Student: A small alanine, ringed by aromatic side chains from a nanobody, marks this site on the ribonuclease VapC.

The target sequence is: MTAPTDLAVLDASIVIAAQNPAEPLHDRVLSLLDEAAGLPWILHPLTHTELLVLPARAGGADAVARYQGLLTELGIEAAEPDGPADLHRREARVELAELRARTGLKLPDAAVLHLAVGTGALLLTLDERLARAARDEGVEVLGF

The starting nanobody is: EVQLVESGGGLVQAGGSLRLSCVASGITFSLDNVAWYRQPPGNERDWVATILGIILLYADSVKGRFTVSRDNAKNTLYLQMNSLEPEDTATYYCWDFERDIWGQGTLVTVSS

This is the structural model for those sequences.
Amino acid sequence: MTAPTDLAVLDASIVIAAQNPAEPLHDRVLSLLDEAAGLPWILHPLTHTELLVLPARAGGADAVARYQGLLTELGIEAAEPDGPADLHRREARVELAELRARTGLKLPDAAVLHLAVGTGALLLTLDERLARAARDEGVEVLGF
Amino acid sequence: EVQLVESGGGLVQAGGSLRLSCVASGITFSLDNVAWYRQPPGNERDWVATILGIILLYADSVKGRFTVSRDNAKNTLYLQMNSLEPEDTATYYCWDFERDIWGQGTLVTVSS
Repeated sequence: MTAPTDLAVLDASIVIAAQNPAEPLHDRVLSLLDEAAGLPWILHPLTHTELLVLPARAGGADAVARYQGLLTELGIEAAEPDGPADLHRREARVELAELRARTGLKLPDAAVLHLAVGTGALLLTLDERLARAARDEGVEVLGF
Repeated sequence: EVQLVESGGGLVQAGGSLRLSCVASGITFSLDNVAWYRQPPGNERDWVATILGIILLYADSVKGRFTVSRDNAKNTLYLQMNSLEPEDTATYYCWDFERDIWGQGTLVTVSS
């Protein structure tokens, strides 16, 4: 039985595999996204940044702008400012630090998890360590 | 090692069309992350188009006129250039930006 959630957090591995048919888990990821199709899909700002690296390398600011437009057309948005995981808030930074400390995750993965915990979101990831840590924190996971 | 070779350049009248090819060879090669750049005479290289997996990205200056496609069985990427203008005159390069490998370029000259 699926827990009631009102959005899904995607990590970079999900988006990269979805956009590239040569990725080994491409078809698996499309299936996962279909399972989450009824939810809004959001990215942690660091995940959004990570996804822009290849477009930036390939074609600079113009390619980045085009790629951002395509993410928007697919319904993939960055997390809103002022949300529970907004790191401009001191309390959010303390929460993230504590989460990183107890899970042992590297900071980017801990930040993704922090967003999922704070929003009560379903987490989509292909990263086994992130998935395991998320389940330990009570986050519902699709992927691993 | 991966090698990229562009071909299909030449002289064409304004309003005409050309199709460029970028042929890849090597042990294991995929055309999933390749960009087209062009270098007009006396100028720096400009971005033209990128394949990023299934996503196709085009510079504003070529959108609607140029189309990228690929044939993975032949390890070939194509750049179809329509409605060519003198400003499209350049040496065109393909670039595997994951492996940082450039082709040697093919010259396109568009005359009025």

How do they meet?

Tutor: All the structures and binding effects here come from computation, and none has been measured. That alanine is target Ala58, which lies on a helix against binder Tyr37, Thr50, Trp95 and Phe97. The binder's CDR2 loop covers target Gln19, Pro21 and Tyr67, while its framework Asp60 forms a salt bridge with target Arg66. Each trial changes the best binder so far, the incumbent, and is compared with it.

Student: What does Gly53Leu in CDR2 do?

Tutor: It is predicted to impair binding. The glycine only grazes target Gln19, Asn20 and Pro21, and with leucine the binder cannot be placed reliably. The loop may lack room for a side chain, or need a backbone shape that glycine adopts easily.

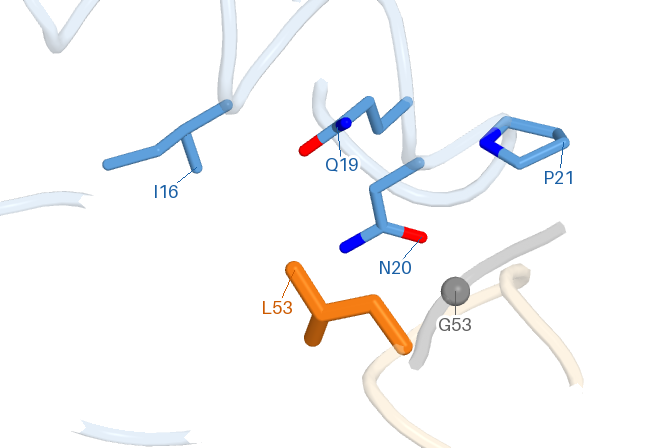
Gly53Leu near target Gln19, Asn20 and Pro21, with the old side chain gray, the new one orange and target residues blue. These views use one predicted model apiece and draw its polar contacts as dashes; the description keeps to bonds found in a majority of the models.

Student: And a polar residue there, Gly53Gln?

Tutor: That is also expected to hurt, and again the pose is uncertain. Since greasy and polar replacements fare alike, size or backbone geometry seems a likelier cause than polarity.

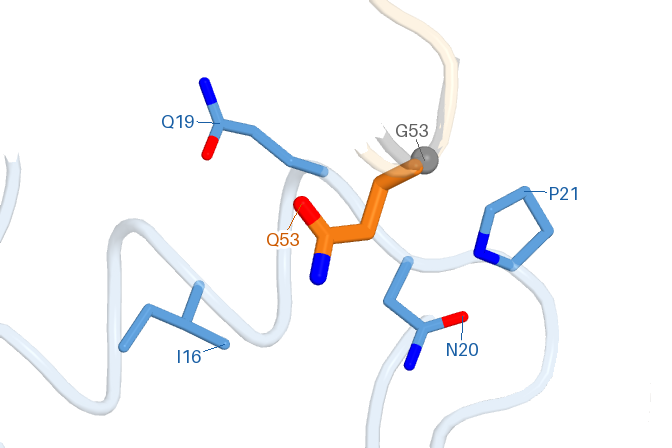
Gly53Gln beside target Ile16, Gln19, Asn20 and Pro21.

Student: How about Gly53Ser, with Asn33Leu in CDR1?

Tutor: The pair is a predicted loss. Binder Asn33 has no steady contact to give up, and the variant has no dependable pose. Even serine may be too much at position 53, although the leucine could be responsible.

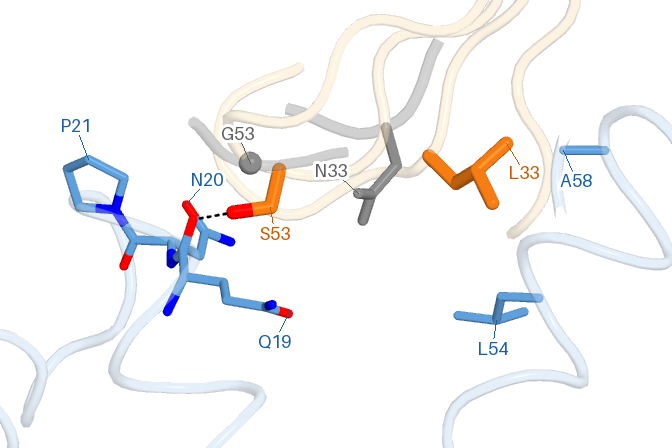
Gly53Ser and Asn33Leu with target Gln19, Asn20, Pro21, Leu54 and Ala58.

Student: What about Leu57Gln in CDR2 and Phe97Met in CDR3?

Tutor: Together they are computed to be highly unfavorable. In the incumbent, Leu57 rests on target Ala63, Arg66 and Tyr67, and Phe97 on target Leu54 and Ala58. The new contacts are uncertain, but a polar amide and a flexible chain might each cover these helical surfaces less well.

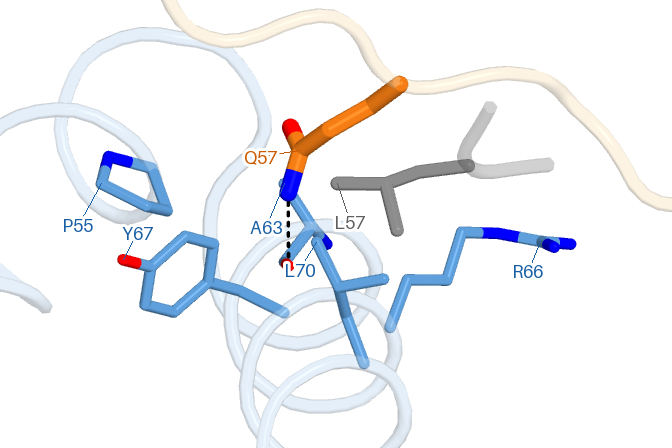
Leu57Gln among target Ala63, Arg66, Tyr67 and Leu70.

Student: Suppose CDR1 takes Asp32Leu and Asn33Tyr?

Tutor: This is predicted to improve binding, and both changes enter the incumbent. Binder position 32 gives up its contact with target Asn20 and finds no steady replacement, while position 33, previously unengaged, now reaches target Leu54. An aromatic ring against a leucine plausibly explains the gain, though the trial does not separate the changes.

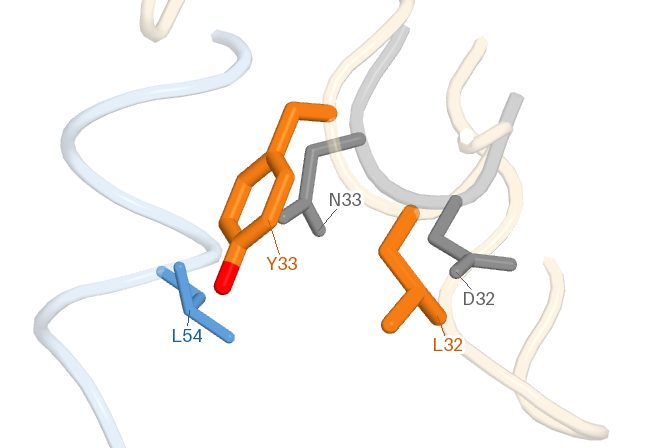
Asp32Leu and Asn33Tyr with target Leu54, the old binder laid onto the new pose.

Student: What happens with Ile54Tyr and Leu57Tyr in CDR2?

Tutor: They give a large predicted loss. Binder Ile54 makes a backbone-to-backbone hydrogen bond with target Gln19 and nestles against it and Pro21, while binder Leu57 lies on target Arg66 and Tyr67. The tyrosines leave no trustworthy pose, perhaps because one or both rings are too bulky.

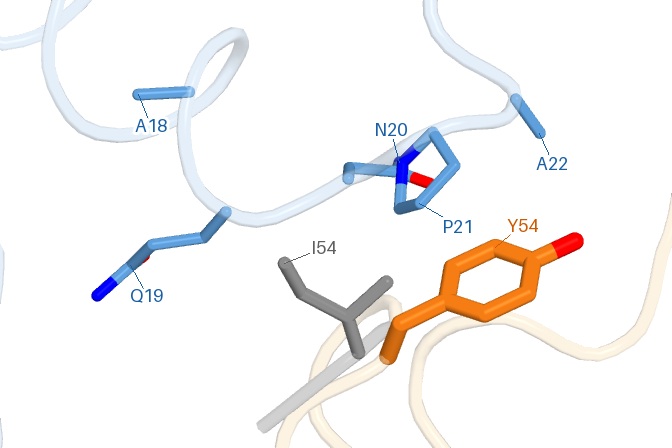
Ile54Tyr beside the target stretch from Ala18 to Ala22.

Student: And Leu52Trp, in the same loop?

Tutor: It is expected to hurt badly. The leucine sits against target Pro55, and with tryptophan no clear binding arrangement emerges. As this change comes alone, it suggests that the position cannot accommodate such a broad, rigid ring.

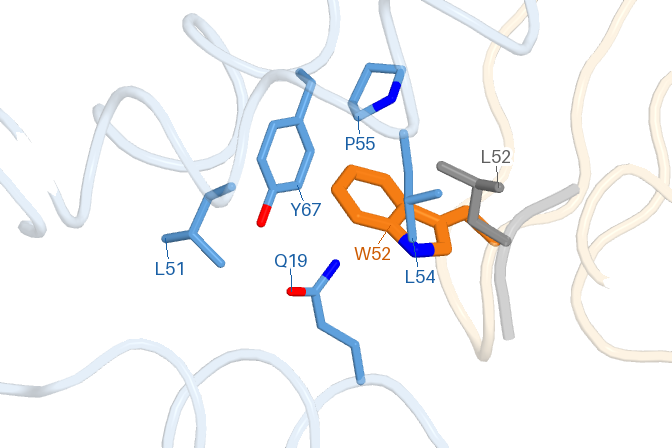
Leu52Trp with target Gln19, Leu54, Pro55 and Tyr67.

Student: How does Leu52Phe fare alongside Phe97Asp?

Tutor: That combination is predicted to be strongly deleterious. The incumbent's Leu52 meets target Pro55 and its Phe97 meets target Arg57 and Ala58, but the variant's placement is unresolved. A ring at 52 may crowd the site, or aspartate at 97 may be costly to bury despite the nearby arginine.

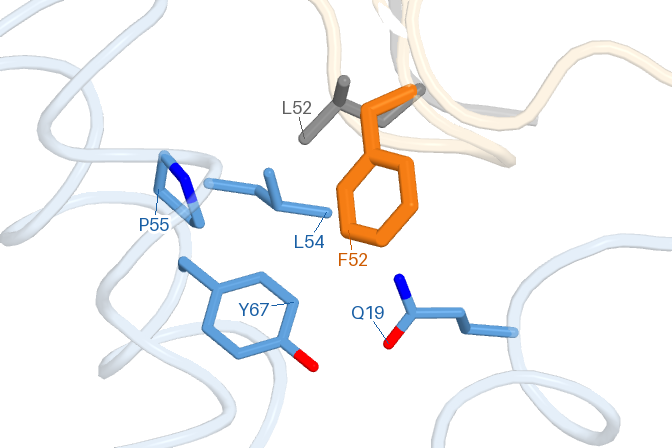
Leu52Phe with target Gln19, Leu54, Pro55 and Tyr67.

Student: What does the CDR3 charge reversal Glu98Lys do?

Tutor: It is predicted to be neutral, so the incumbent stays. Glutamate and lysine both merely brush target Arg57. Reversing a close charge pair should matter, so these side chains probably face mostly solvent.

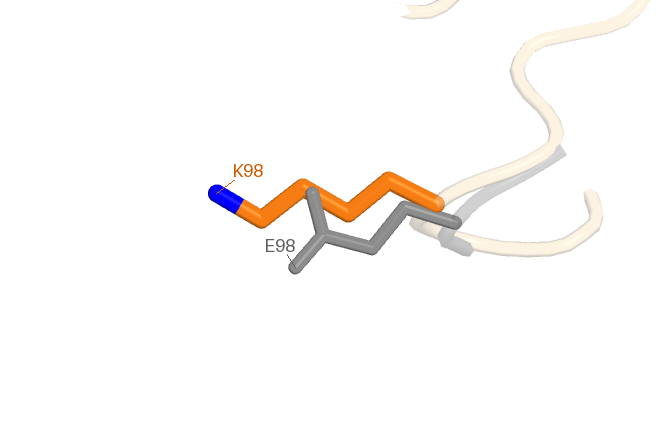
Glu98Lys, with the old binder laid onto the new pose and no target residue near enough to draw.

Student: And Ile54Ser with Trp95Leu in CDR3?

Tutor: These are predicted to impair binding severely, and leave no reliable pose. In this incumbent, Trp95 only skims target Arg57 and Ala58, whereas Ile54 fits against target Gln19 and Pro21. Serine can still make a backbone hydrogen bond but may lack the bulk to support it. A cost from losing the tryptophan cannot be excluded.

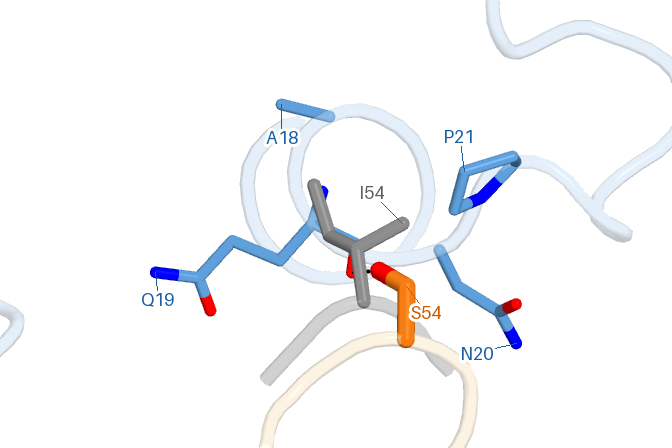
Ile54Ser next to target Ala18, Gln19, Asn20 and Pro21.

Student: What about Thr50Ile in CDR2?

Tutor: That is a predicted gain, and it is carried forward. Both residues contact target Ala58, but isoleucine keeps threonine's branched shape while replacing its hydroxyl with hydrocarbon, which probably suits the alanine's methyl group better. The gain comes even though binder Phe97 stops leaning on target Arg57.

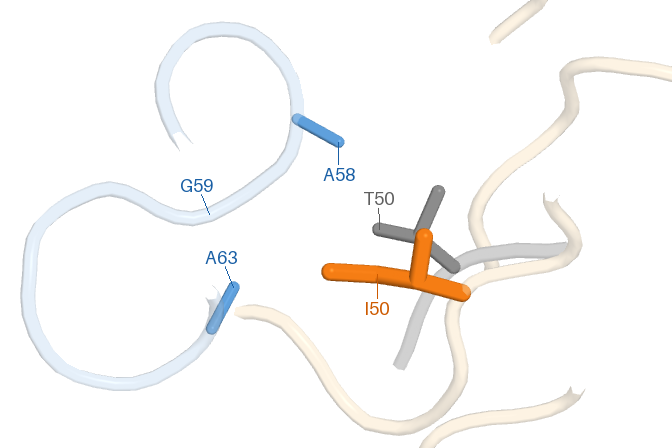
Thr50Ile facing target Ala58, Gly59 and Ala63.

Student: How do Leu32Asn and Ile50Thr compare?

Tutor: They are computed to be unfavorable. Binder position 32 only grazes the target loop around Asn20 with either residue, and position 50 still meets target Ala58. The return to threonine is the likelier cause, since the opposite change is expected to help on its own.

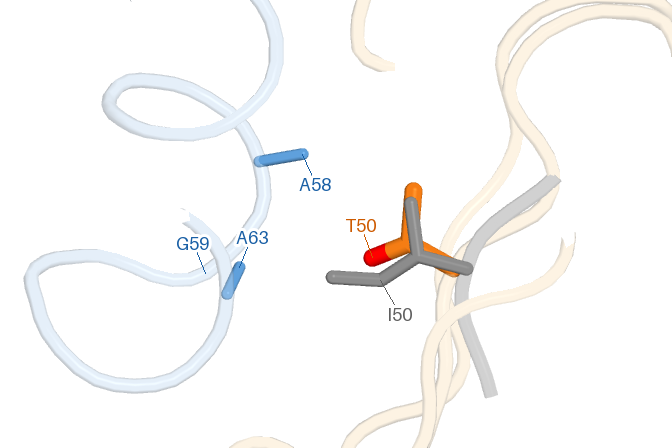
Ile50Thr facing target Ala58, Gly59 and Ala63.

Student: And the isomer, Ile50Leu?

Tutor: It brings a large predicted loss. Leucine keeps the contact with target Ala58 and adds target Pro55, so the contacts do not explain the result. Shape may matter, because isoleucine and threonine both branch next to the backbone, while leucine branches farther out.

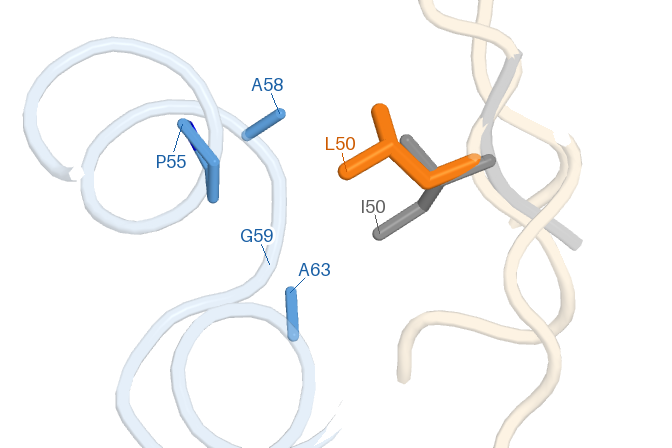
Ile50Leu with target Pro55, Ala58, Gly59 and Ala63.

Student: What does Trp95Arg do?

Tutor: It is expected to make little difference, and the incumbent keeps tryptophan. Packing against target Ala58 gives way to a hydrogen bond with the backbone of target Arg57, and binder Glu98 gains a backbone hydrogen bond with that residue too. The polar contacts may roughly repay the lost packing.

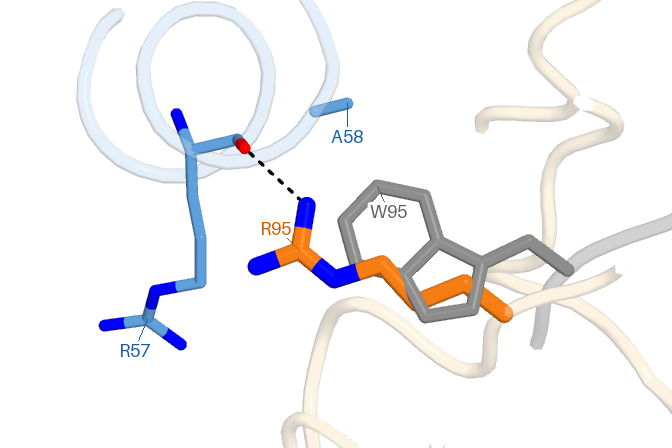
Trp95Arg beside target Arg57 and Ala58.

Student: What about Tyr33Asn, with Asp100Glu in CDR3?

Tutor: The pair is expected to hurt greatly. The incumbent's Tyr33 hydrogen-bonds to target Asn20 and lies against target Leu54, while asparagine scarcely reaches either. Binder position 100 loses a faint touch on target Arg57.

Elsewhere, binder Trp95 leaves target Ala58, and binder Phe97 loses a backbone hydrogen bond with target Arg57. New contacts from binder Leu32 to target Ala22 and binder Gly53 to target Asn20 apparently fail to compensate. The missing tyrosine seems the main cause, though it is not isolated.

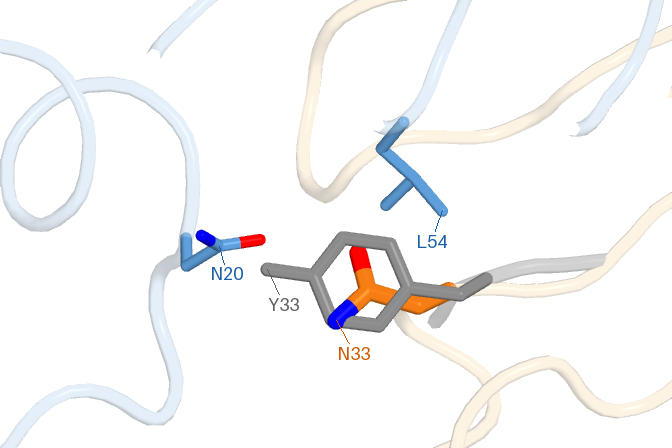
Tyr33Asn with target Asn20 and Leu54.

Student: And Tyr33Ser together with Gly53Asp?

Tutor: That is computed to be very unfavorable, with no credible pose. Serine is probably too short to span target Asn20 and Leu54 as tyrosine does. Aspartate adds bulk and charge where glycine skirts target Gln19 and Pro21, so either change could be at fault.

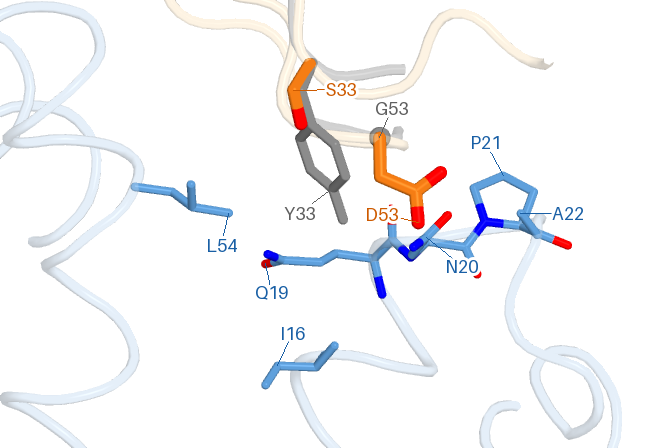
Tyr33Ser and Gly53Asp near target Gln19, Asn20, Pro21 and Leu54, the variant laid onto the earlier design's pose.

Student: How do Leu52Ile and Ile55Phe fare in CDR2?

Tutor: They are predicted to be beneficial, and both join the incumbent. Binder position 52 keeps target Pro55 and Tyr67 but lets go of Leu54. At 55, phenylalanine retains target Gln19 and Tyr67 and extends to Leu70, Leu71 and Leu74. Binder Leu57 also picks up target Ala63. The ring probably covers the leucine-rich helix face more fully, although Ile52 may share the credit.

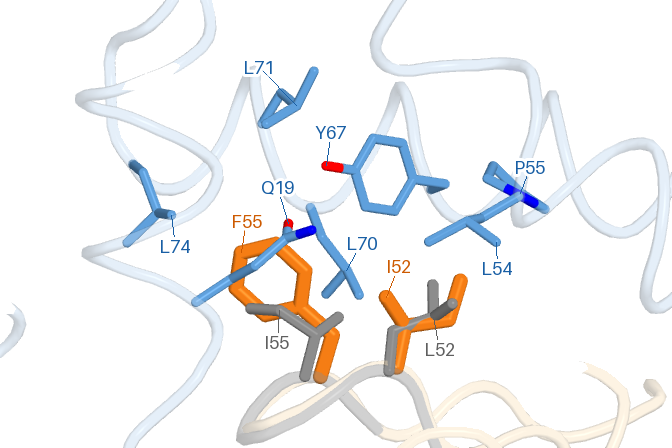
Ile55Phe and Leu52Ile with target Gln19, Pro55, Tyr67, Leu70, Leu71 and Leu74.

Student: What happens with Tyr33Ile and Ile54Arg?

Tutor: They are predicted to impair binding sharply, and the pose becomes uncertain. Isoleucine has no hydroxyl to reproduce the tyrosine's hydrogen bond with target Asn20. Arginine puts a long, charged chain where a compact one fits against target Gln19 and Pro21. Both may contribute.

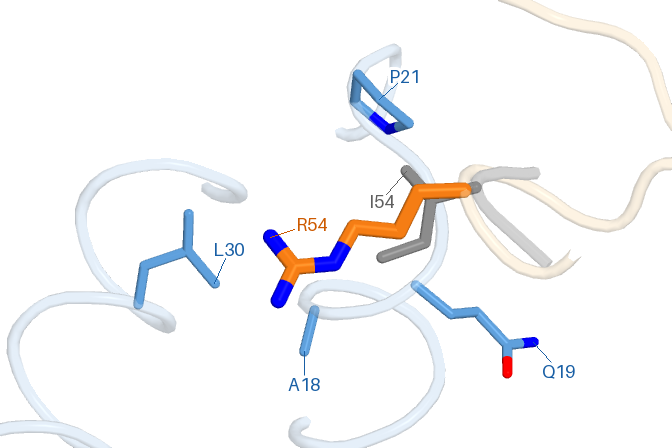
Ile54Arg near target Ala18, Gln19, Pro21 and Leu30.

Student: Which design is best overall?

Tutor: It carries Asp32Leu, Asn33Tyr, Thr50Ile, Leu52Ile and Ile55Phe. It shows a large predicted gain over the start, and its interface is modelled with confidence.

Its sequence is: EVQLVESGGGLVQAGGSLRLSCVASGITFSLLYVAWYRQPPGNERDWVAIIIGIFLLYADSVKGRFTVSRDNAKNTLYLQMNSLEPEDTATYYCWDFERDIWGQGTLVTVSS

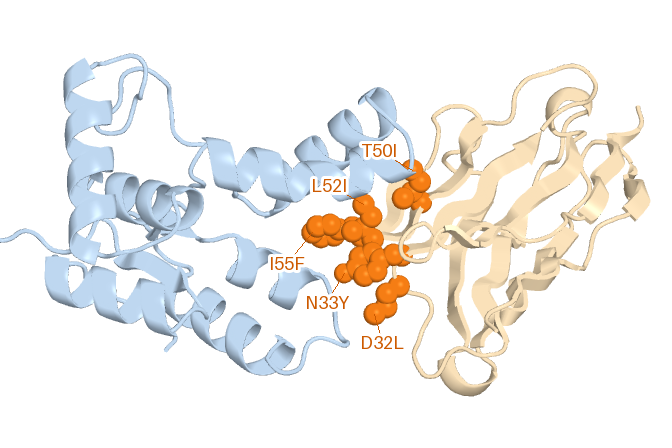
The whole final complex, with the target pale blue, the binder pale orange and side chains that differ from the start as orange spheres.

Student: So what does this target want from a binder?

Tutor: The predictions favor hydrophobic side chains of particular shapes in CDR2: Ile50 on target Ala58, Ile52 on target Pro55 and Tyr67, Ile54 on target Gln19 and Pro21, and Leu57 along the helix bearing target Arg66. They favor rings at binder 55, over target Leu70, Leu71 and Leu74, and at binder 33, where tyrosine links target Asn20 and Leu54.

Around these, binder Phe97 covers target Leu54 and Ala58. Framework Tyr37 and Trp47 hydrogen-bond to the target backbone, and Asp60 pairs with target Arg66, though no trial tests those three. Binder position 95 tolerates arginine, and 98 tolerates lysine.

The predictions argue against replacing binder Gly53, or placing leucine at 50 or tryptophan at 52. Less firmly, because the changes come in pairs, they disfavor phenylalanine at 52, polar or bulky residues at 54 and 57, and removing the rings at 33 and 97.